# Shaping a minibinder against a Thiomicrospira chemotaxis protein

We start with a 65-residue helical minibinder, set against a chemotaxis protein from Thiomicrospira, possibly just one domain of it. All the structures and outcomes here are computed, not measured.

Our target: MKDVNISDQKDNDYDDERLHKTIRFVVFSLEDERYGLSVNRIREVLRVGQIRQVPGSSAEVLGVINVRGIIITVVSARRLFRLPDKPLSDQARIIVVELDDEHAIGLLVDQVQEVQDIPEHLFESLSNYNNSRGAKGISSIAHYRDQVIIQVDLESLFE

Our starting binder: NNDYEELDEEEIREFFAEYYPGDPERAEYLFDLYKDIISEGGSPDSKKHLKQFLSQLSFFFSIFQ

Backbone model:
């Protein structure tokens, strides 16, 4: 009876997760959506303090902060993803990310959830779904542990 | 060229004036902002820190224009 449950075997594509390469993400939220940023792109996570506004900057720029003598520009992730603003809560965080060798940015998010190791093969590219127009700043999504995790593409978000 | 050389207030003000030559009100506001941030006891006034501040502003203003 070795052929019993062949259909069950096809439905368990992620049974191989222990054998596949994983990528470590910091998971953050905007509204009820979960987003992943690779840990190797993250310098640190900060509580939200005073952000000094800079007149004449674009709507996405909230201002600047001083992080141990380094000036970091802070942008709103909600505005980058075209979501309505939300009053800051004590759960809000600034994720400081490396954009390139010379530039880092602070990303204001609703909440930082946790760190997850997600099997690489679970991510499905959105370009396969919408070849004419991909979502800006989003490269792929994964279904993992009954959650949808949206992978952020920092390069396209600030290109 | 010593990027760690300290600058006096007038030299720093001139940097901001040259960076925004058509907008003296913005240049003055940015100068005051820079001084305010530095006075928090973080970094000393230096050419390196001024250049880093201006580079951050210029980079992110250009992305979102």
């Amino acid at each position: 009876m070795k052929d019993v449950n062949i259909s069950d075997q096809k439905d368990n594509d992620y049974d191989d997760e222990r054998l596949h390469k994983t990528i470590r993400f910091v998971v953050f939220s905007l509204e009820d959506e979960r987003y992943g940023l690779s840990v190797n792109r993250i310098r640190e996570v900060l509580r939200v303090g005073q952000i000094r506004q800079v007149p004449g900057s674009s709507a996405e720029v909230l201002g600047v902060i001083n992080v141990r003598g380094i000036i970091i520009t802070v942008v709103s992730a909600r505005r980058l993803f075209r979501l309505p603003d939300k009053p800051l809560s004590d759960q809000a965080r600034i994720i400081v990310v490396e954009l390139d060798d010379e530039h880092a940015i602070g990303l204001l998010v609703d909440q930082v959830q946790e760190v997850q190791d997600i099997p690489e093969h679970l991510f499905e590219s959105l370009s396969n779904y919408n070849n004419s127009r991909g979502a800006k700043g989003i490269s792929s999504i994964a279904h993992y542990r009954d959650q949808v995790i949206i992978q952020v593409d920092l390069e396209s978000l600030f290109e | 060229n010593n990027d760690y050389e300290e600058l006096d207030e007038e030299e720093i003000r001139e940097f901001f004036a040259e960076y925004y030559p058509g907008d003296p009100e913005r240049a003055e506001y940015l100068f005051d902002l820079y001084k305010d941030i530095i006075s928090e006891g973080g970094s000393p006034d230096s050419k390196k820190h001024l250049k880093q501040f201006l580079s951050q502003l210029s980079f992110f203003f250009s992305i979102f224009q």

The binder's second helix lies along target residues Arg52 to Pro55 and reaches Asn66. Its third helix crosses a largely hydrophobic surface that includes target Ile71, Thr73 and Leu99, and its tail rests near target Phe158.

Each trial mutates the binder and is compared with the baseline, the best design so far. The partners I name for each mutated residue belong to the target.

## Trial 1: E18S + Q56I

Glu18, in helix 1, has no lasting partner, while Gln56, in helix 3, hydrogen-bonds to target Thr73. With E18S + Q56I, the binder's predicted hold loosens. The variant cannot be placed reliably, but isoleucine has no polar group to replace that bond, which may matter.

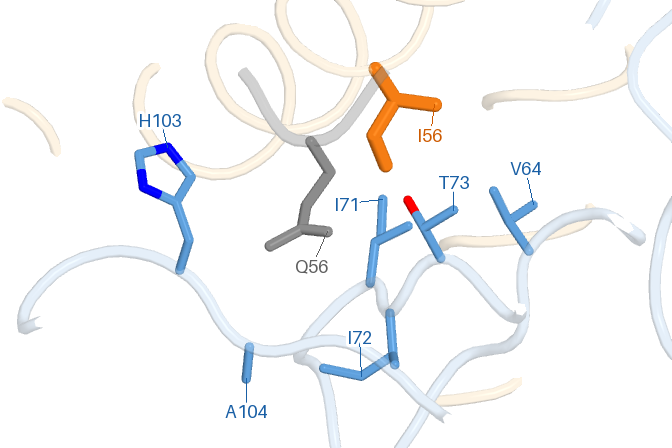
Q56I near target Ile71, Thr73 and His103, with the old side chain gray, the new one orange and target residues blue. Here and below, any dashes link polar atoms that lie close in one sampled model; the text goes by what most predictions agree on, which may be fewer bonds.

## Trial 2: Q56M + F59W

We change Gln56 again, along with Phe59, which lies against target Leu99 and His103. In silico, affinity declines relative to the baseline. The binding position is uncertain, so losing the polar amide and enlarging the ring are both only suspects.

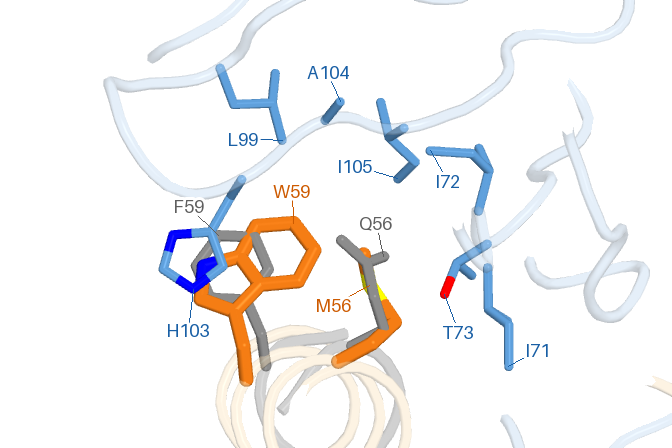
Q56M + F59W beside target Thr73, Leu99 and His103.

## Trial 3: F53Y + F59Y

Two helix 3 rings each gain a hydroxyl: Phe53, which touches target Ile71, and Phe59. Predicted binding is maintained. The hydroxyls seem tolerable, though we have no trustworthy structure to inspect, and the baseline stays.

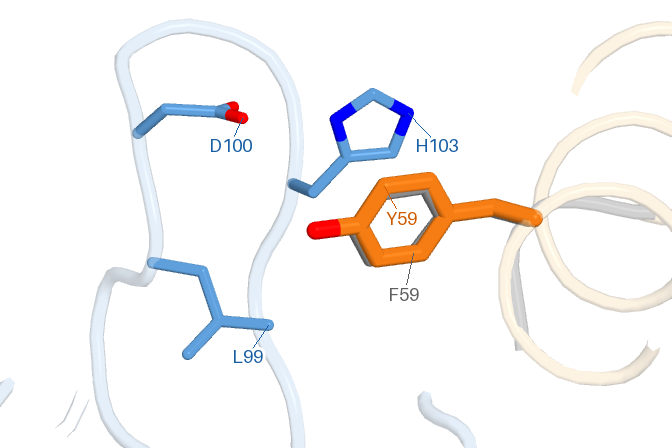
F59Y with target Leu99, Asp100 and His103.

## Trial 4: F53Y + Q56N + F59G

This trial alters the same residues facing target Ile71, Thr73 and Leu99. Here is the computed call: binding is down. The arrangement is again unresolved. Glycine removes a hydrophobic ring and tends to destabilize helices, and asparagine has less reach than glutamine, so either could contribute.

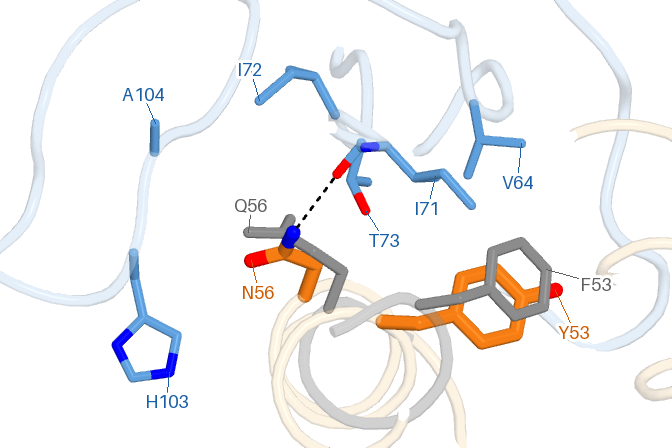
Q56N + F53Y near target Val64, Ile71 and Thr73.

## Trial 5: R26L + L33W + F64Y

In helix 2, Arg26 grazes target Pro55 and Gly56, and Leu33 leans on Arg52. The tail's Phe64 nestles among target residues including Val61, Val75, Leu80 and Phe158. With these mutations, the modelled hold loosens. Lacking a dependable structure, we cannot say which is responsible.

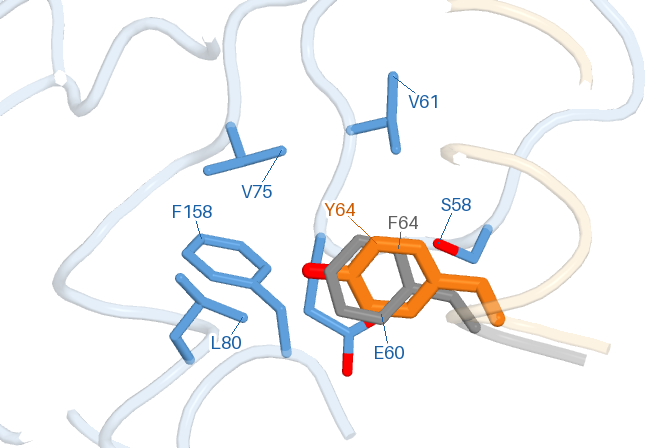
F64Y among target Val61, Val75, Leu80 and Phe158.

## Trial 6: S43L + F61S

Ser43, in a loop, has no regular partner, and Phe61, in helix 3, covers target Val54 and Ser57. In silico, affinity is on par with the baseline, which we keep. Ser61 lets go, while Leu43 finds target Gly69 and binder Ser55 bonds to target His103. The gains may offset the loss.

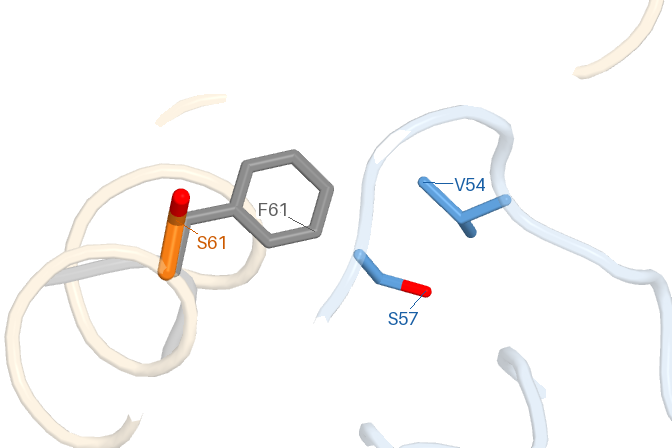
F61S beside target Val54 and Ser57.

## Trial 7: I37F + S39A + F60L

In helix 2, Ile37 touches target Asn66 and Ile71, and Ser39 has no steady partner. In helix 3, Phe60 contacts target Thr73, Leu99 and Ile105. With these mutations applied, predicted binding is greatly enhanced, and all three enter the baseline.

Phe37 keeps the backbone hydrogen bond to Asn66 and extends to target Arg52, Val64 and Ile65. Leu60 keeps Thr73 but otherwise turns to target Val54, Ser57 and Val61. Ala39 stays off the interface. Plausibly the ring covers a broad patch while the leucine suits a tighter space, but we cannot divide the credit.

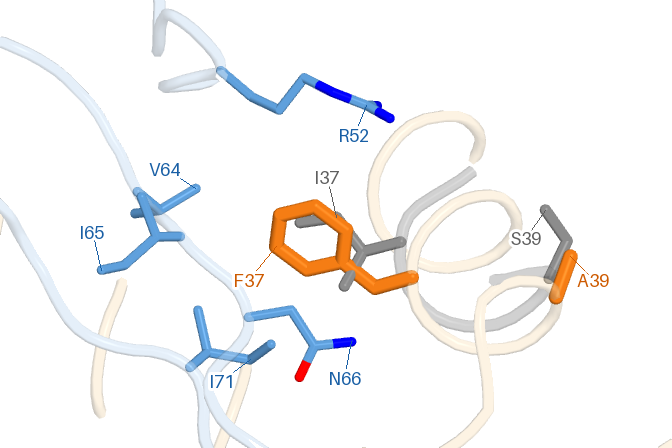
I37F + S39A, shown with target Arg52, Val64, Asn66 and Ile71.

## Trial 8: Y29K + L60Y

Tyr29, in helix 2, rests on target Pro55 and hydrogen-bonds to the Gln53 backbone. Leu60 sits where we just saw it. The computed call: binding is sharply down. Lys29 keeps Pro55 but loses the bond. Tyr60 adds a bond to target Ser57, yet binder Phe61 and Ile63 lose contacts, suggesting that the ring displaces its neighbors.

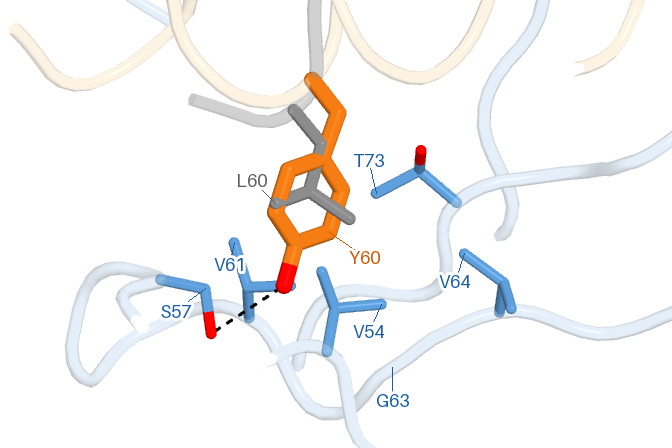
L60Y among target Val54, Ser57, Val61 and Thr73.

## Trial 9: F59Y + L60Y

Leu60 changes again, now with Phe59, which currently touches target Leu99, His103 and Ile105. The predicted hold loosens greatly. Tyr59 loses Ile105, while Tyr60 gains contacts, including hydrogen bonds to target Ser57 and the Val54 backbone. More contacts need not mean a better fit. Since F59Y seemed tolerable earlier, I suspect the bulk of Tyr60.

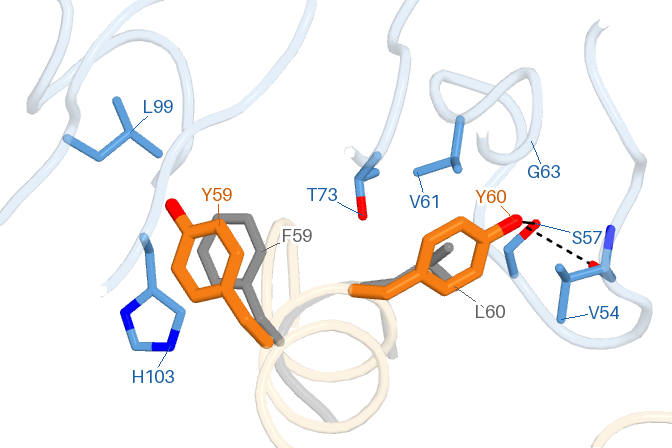
L60Y + F59Y near target Val54, Ser57, Leu99 and His103.

## Trial 10: L33M + L60F

Here we change Leu33, against target Arg52, and return Leu60 to its original phenylalanine. In silico, affinity falls far below the baseline. Met33 adds target Val64, but Phe60 lacks leucine's contacts with Val54 and Ser57. Every ring tried in place of Leu60 accompanies a large predicted loss, which points to a size limit, although none is tested alone.

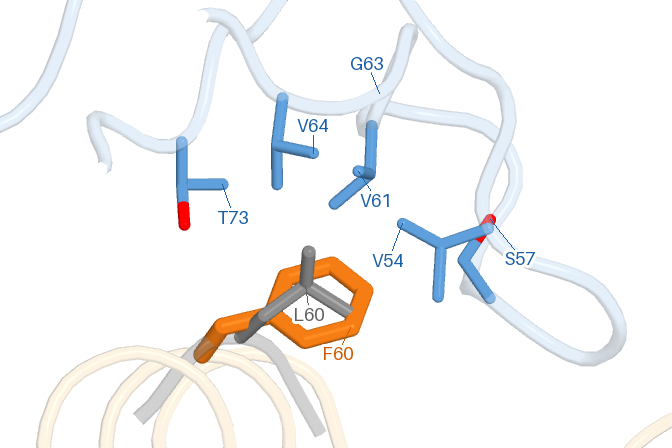
L60F with target Val54, Ser57, Val61 and Thr73.

## Trial 11: H49F + Q56T

In helix 3, His49 hydrogen-bonds to the backbone of target Gly69, and Gln56 bonds to Thr73 while touching Ile71. With both mutations applied, predicted binding is enhanced, and we carry them forward.

Phe49 lies against Gly69 and Ile71, and Thr56 bonds to the Ile71 backbone. So the Thr73 bond is dispensable here, as is binder Phe37's bond to Asn66, which also goes. Better coverage of hydrophobic Ile71, with a hydrogen bond alongside, may explain the gain.

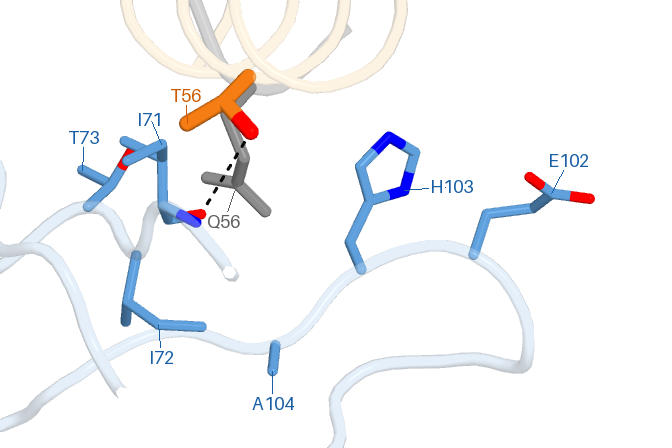
Q56T beside target Ile71, Ile72 and Thr73.

## Trial 12: F37V + T56W + F61Q

Phe37 spans target Arg52 to Ile71, Thr56 bonds to Ile71, and Phe61 covers the Val54 to Ser57 loop. The computed call: binding is far down. Val37 gives up Arg52 and Val64, Trp56 trades the Ile71 bond for one to Thr73, and Gln61 disengages. Lost hydrophobic coverage and crowding at position 56 are both plausible causes.

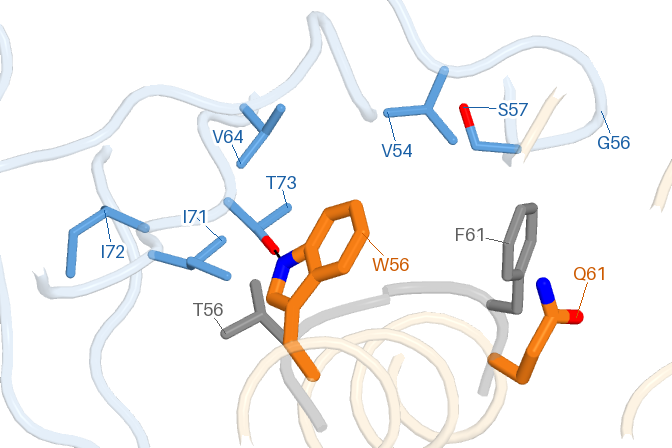
T56W + F61Q near target Val54, Ser57, Ile71 and Thr73.

## Trial 13: F37Y + T56Y

Phe37 and Thr56, which share target Ile71, both become tyrosine. The modelled hold loosens markedly. Tyr37 only skims the surface, and Tyr56 touches target Ile70 and Ile71 without threonine's bond. Binder Gln52 loses its grip on those same residues, so the larger side chains probably disrupt the fit along this strand.

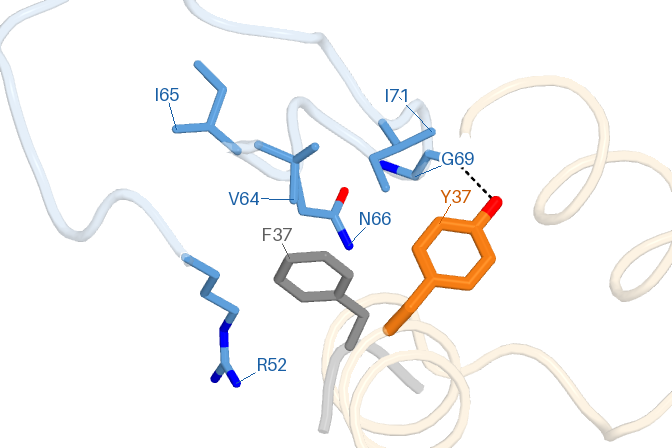
F37Y with target Arg52, Val64, Asn66 and Ile71.

## Trial 14: L33Q + E40A

In helix 2, Leu33 rests on target Arg52, and Glu40 just brushes Asn66. In silico, affinity declines steeply. No reliable placement emerges. Leucine may suit the hydrocarbon stem of Arg52 especially well, but E40A could also contribute.

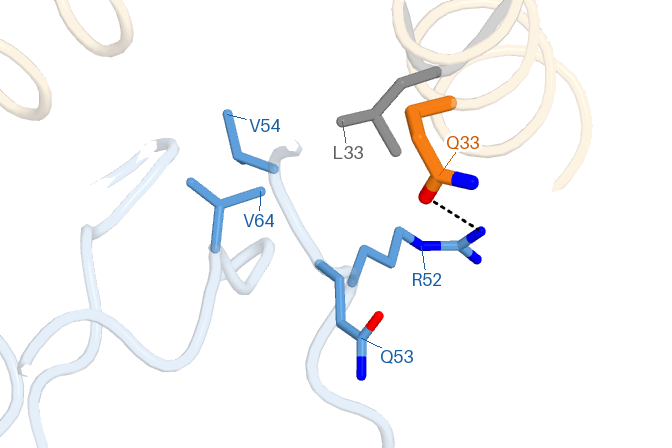
L33Q near target Arg52, Gln53, Val54 and Val64.

## Trial 15: R26V + F64K + Q65H

Arg26 grazes target Pro55 and Gly56, Phe64 occupies the patch around Leu80 and Phe158, and Gln65 skims Ser58. With these mutations applied, predicted binding is maintained, and the baseline stands. Lys64 leaves the patch, but His65 meets target Glu60 and Leu80, and Val26 settles on Pro55. Either these compensate, or Phe64 matters less than its contacts suggest.

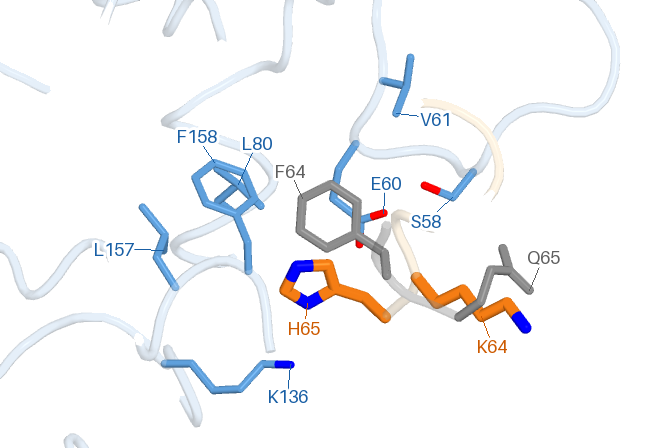
F64K + Q65H near target Ser58, Glu60, Leu80 and Phe158.

## Trial 16: G41M + L57I

Gly41, in helix 2, hardly reaches target Asn66, while Leu57, in helix 3, touches Val54. The computed call: binding is up, and both mutations join the baseline. Met41 lies across target Asn66 and Gly69, whereas Ile57 makes only glancing contact. The likelier contributor is methionine, which adds surface and favors a helix, though the pair is never separated.

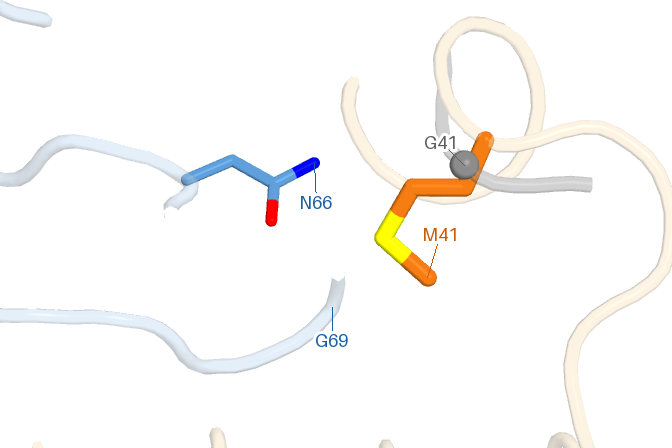
G41M beside target Asn66 and Gly69.

## Trial 17: Y29L + E40V + I63M

Tyr29 holds target Gln53 and Pro55, and Glu40 brushes Arg52 and Asn66. The tail's Ile63 touches target Val61 and bonds through its backbone to Ser58. With these mutations, the predicted hold loosens greatly.

Leu29 loses the Gln53 bond and most of its contact with Pro55, Val40 remains peripheral, and Met63 shifts to target Thr73 and Ile105. Binder Leu33 also leaves Arg52. As in trial 8, removing Tyr29 may unseat helix 2.

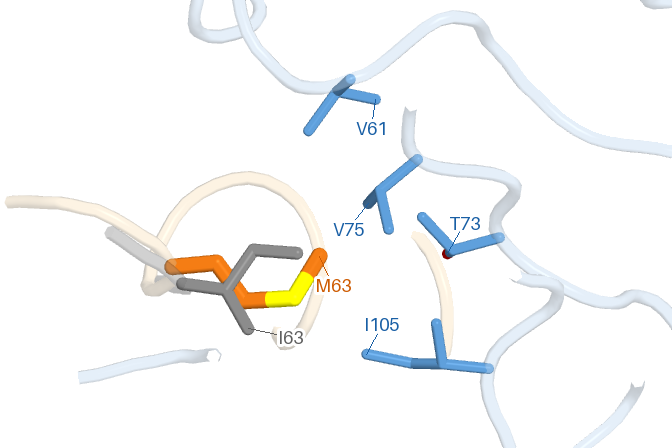
I63M among target Val61, Thr73, Val75 and Ile105.

## What this target wants

The best design comes from trial 16. It carries I37F + S39A + G41M + H49F + Q56T + L57I + F60L, is predicted to bind far better than the start, and has a confidently modelled interface.

Its sequence: NNDYEELDEEEIREFFAEYYPGDPERAEYLFDLYKDFIAEMGSPDSKKFLKQFLSTISFLFSIFQ

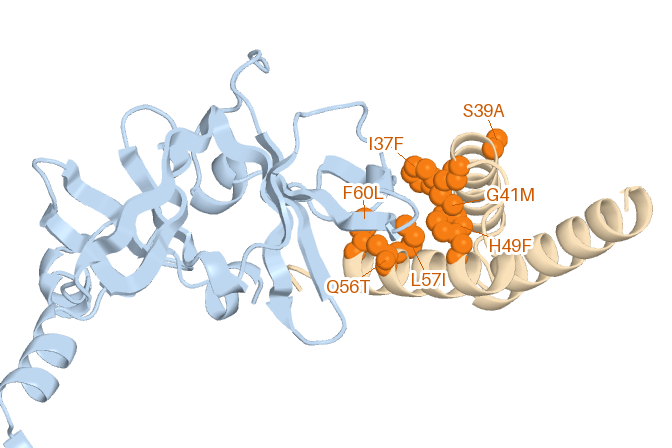
The final complex, with the target pale blue, the binder pale orange and side chains that differ from the start as orange spheres.

Because the mutations come in groups, each preference is an inference. Along helix 2, the predictions favor Tyr29 for target Gln53 and Pro55, and Leu33 for target Arg52, which also forms a salt bridge with binder Asp36. They favor phenylalanine at 37 over the Val64 to Ile71 patch, and methionine at 41 beside Asn66.

Along helix 3, they favor Phe49 against target Ile71, with binder Gln52 and Thr56 bonding to that residue's backbone. Position 59 appears to suit a ring against target Leu99, and position 60 a leucine between target Val54 and Val61. Binder Phe61 and Phe64 add coverage but seem replaceable when other contacts appear.

The predictions disfavor rings at 56 and 60, valine or tyrosine at 37, and giving up Tyr29 or Leu33. Overall, they favor hydrophobic side chains sized to each site, with hydrogen bonds to the target's exposed backbone.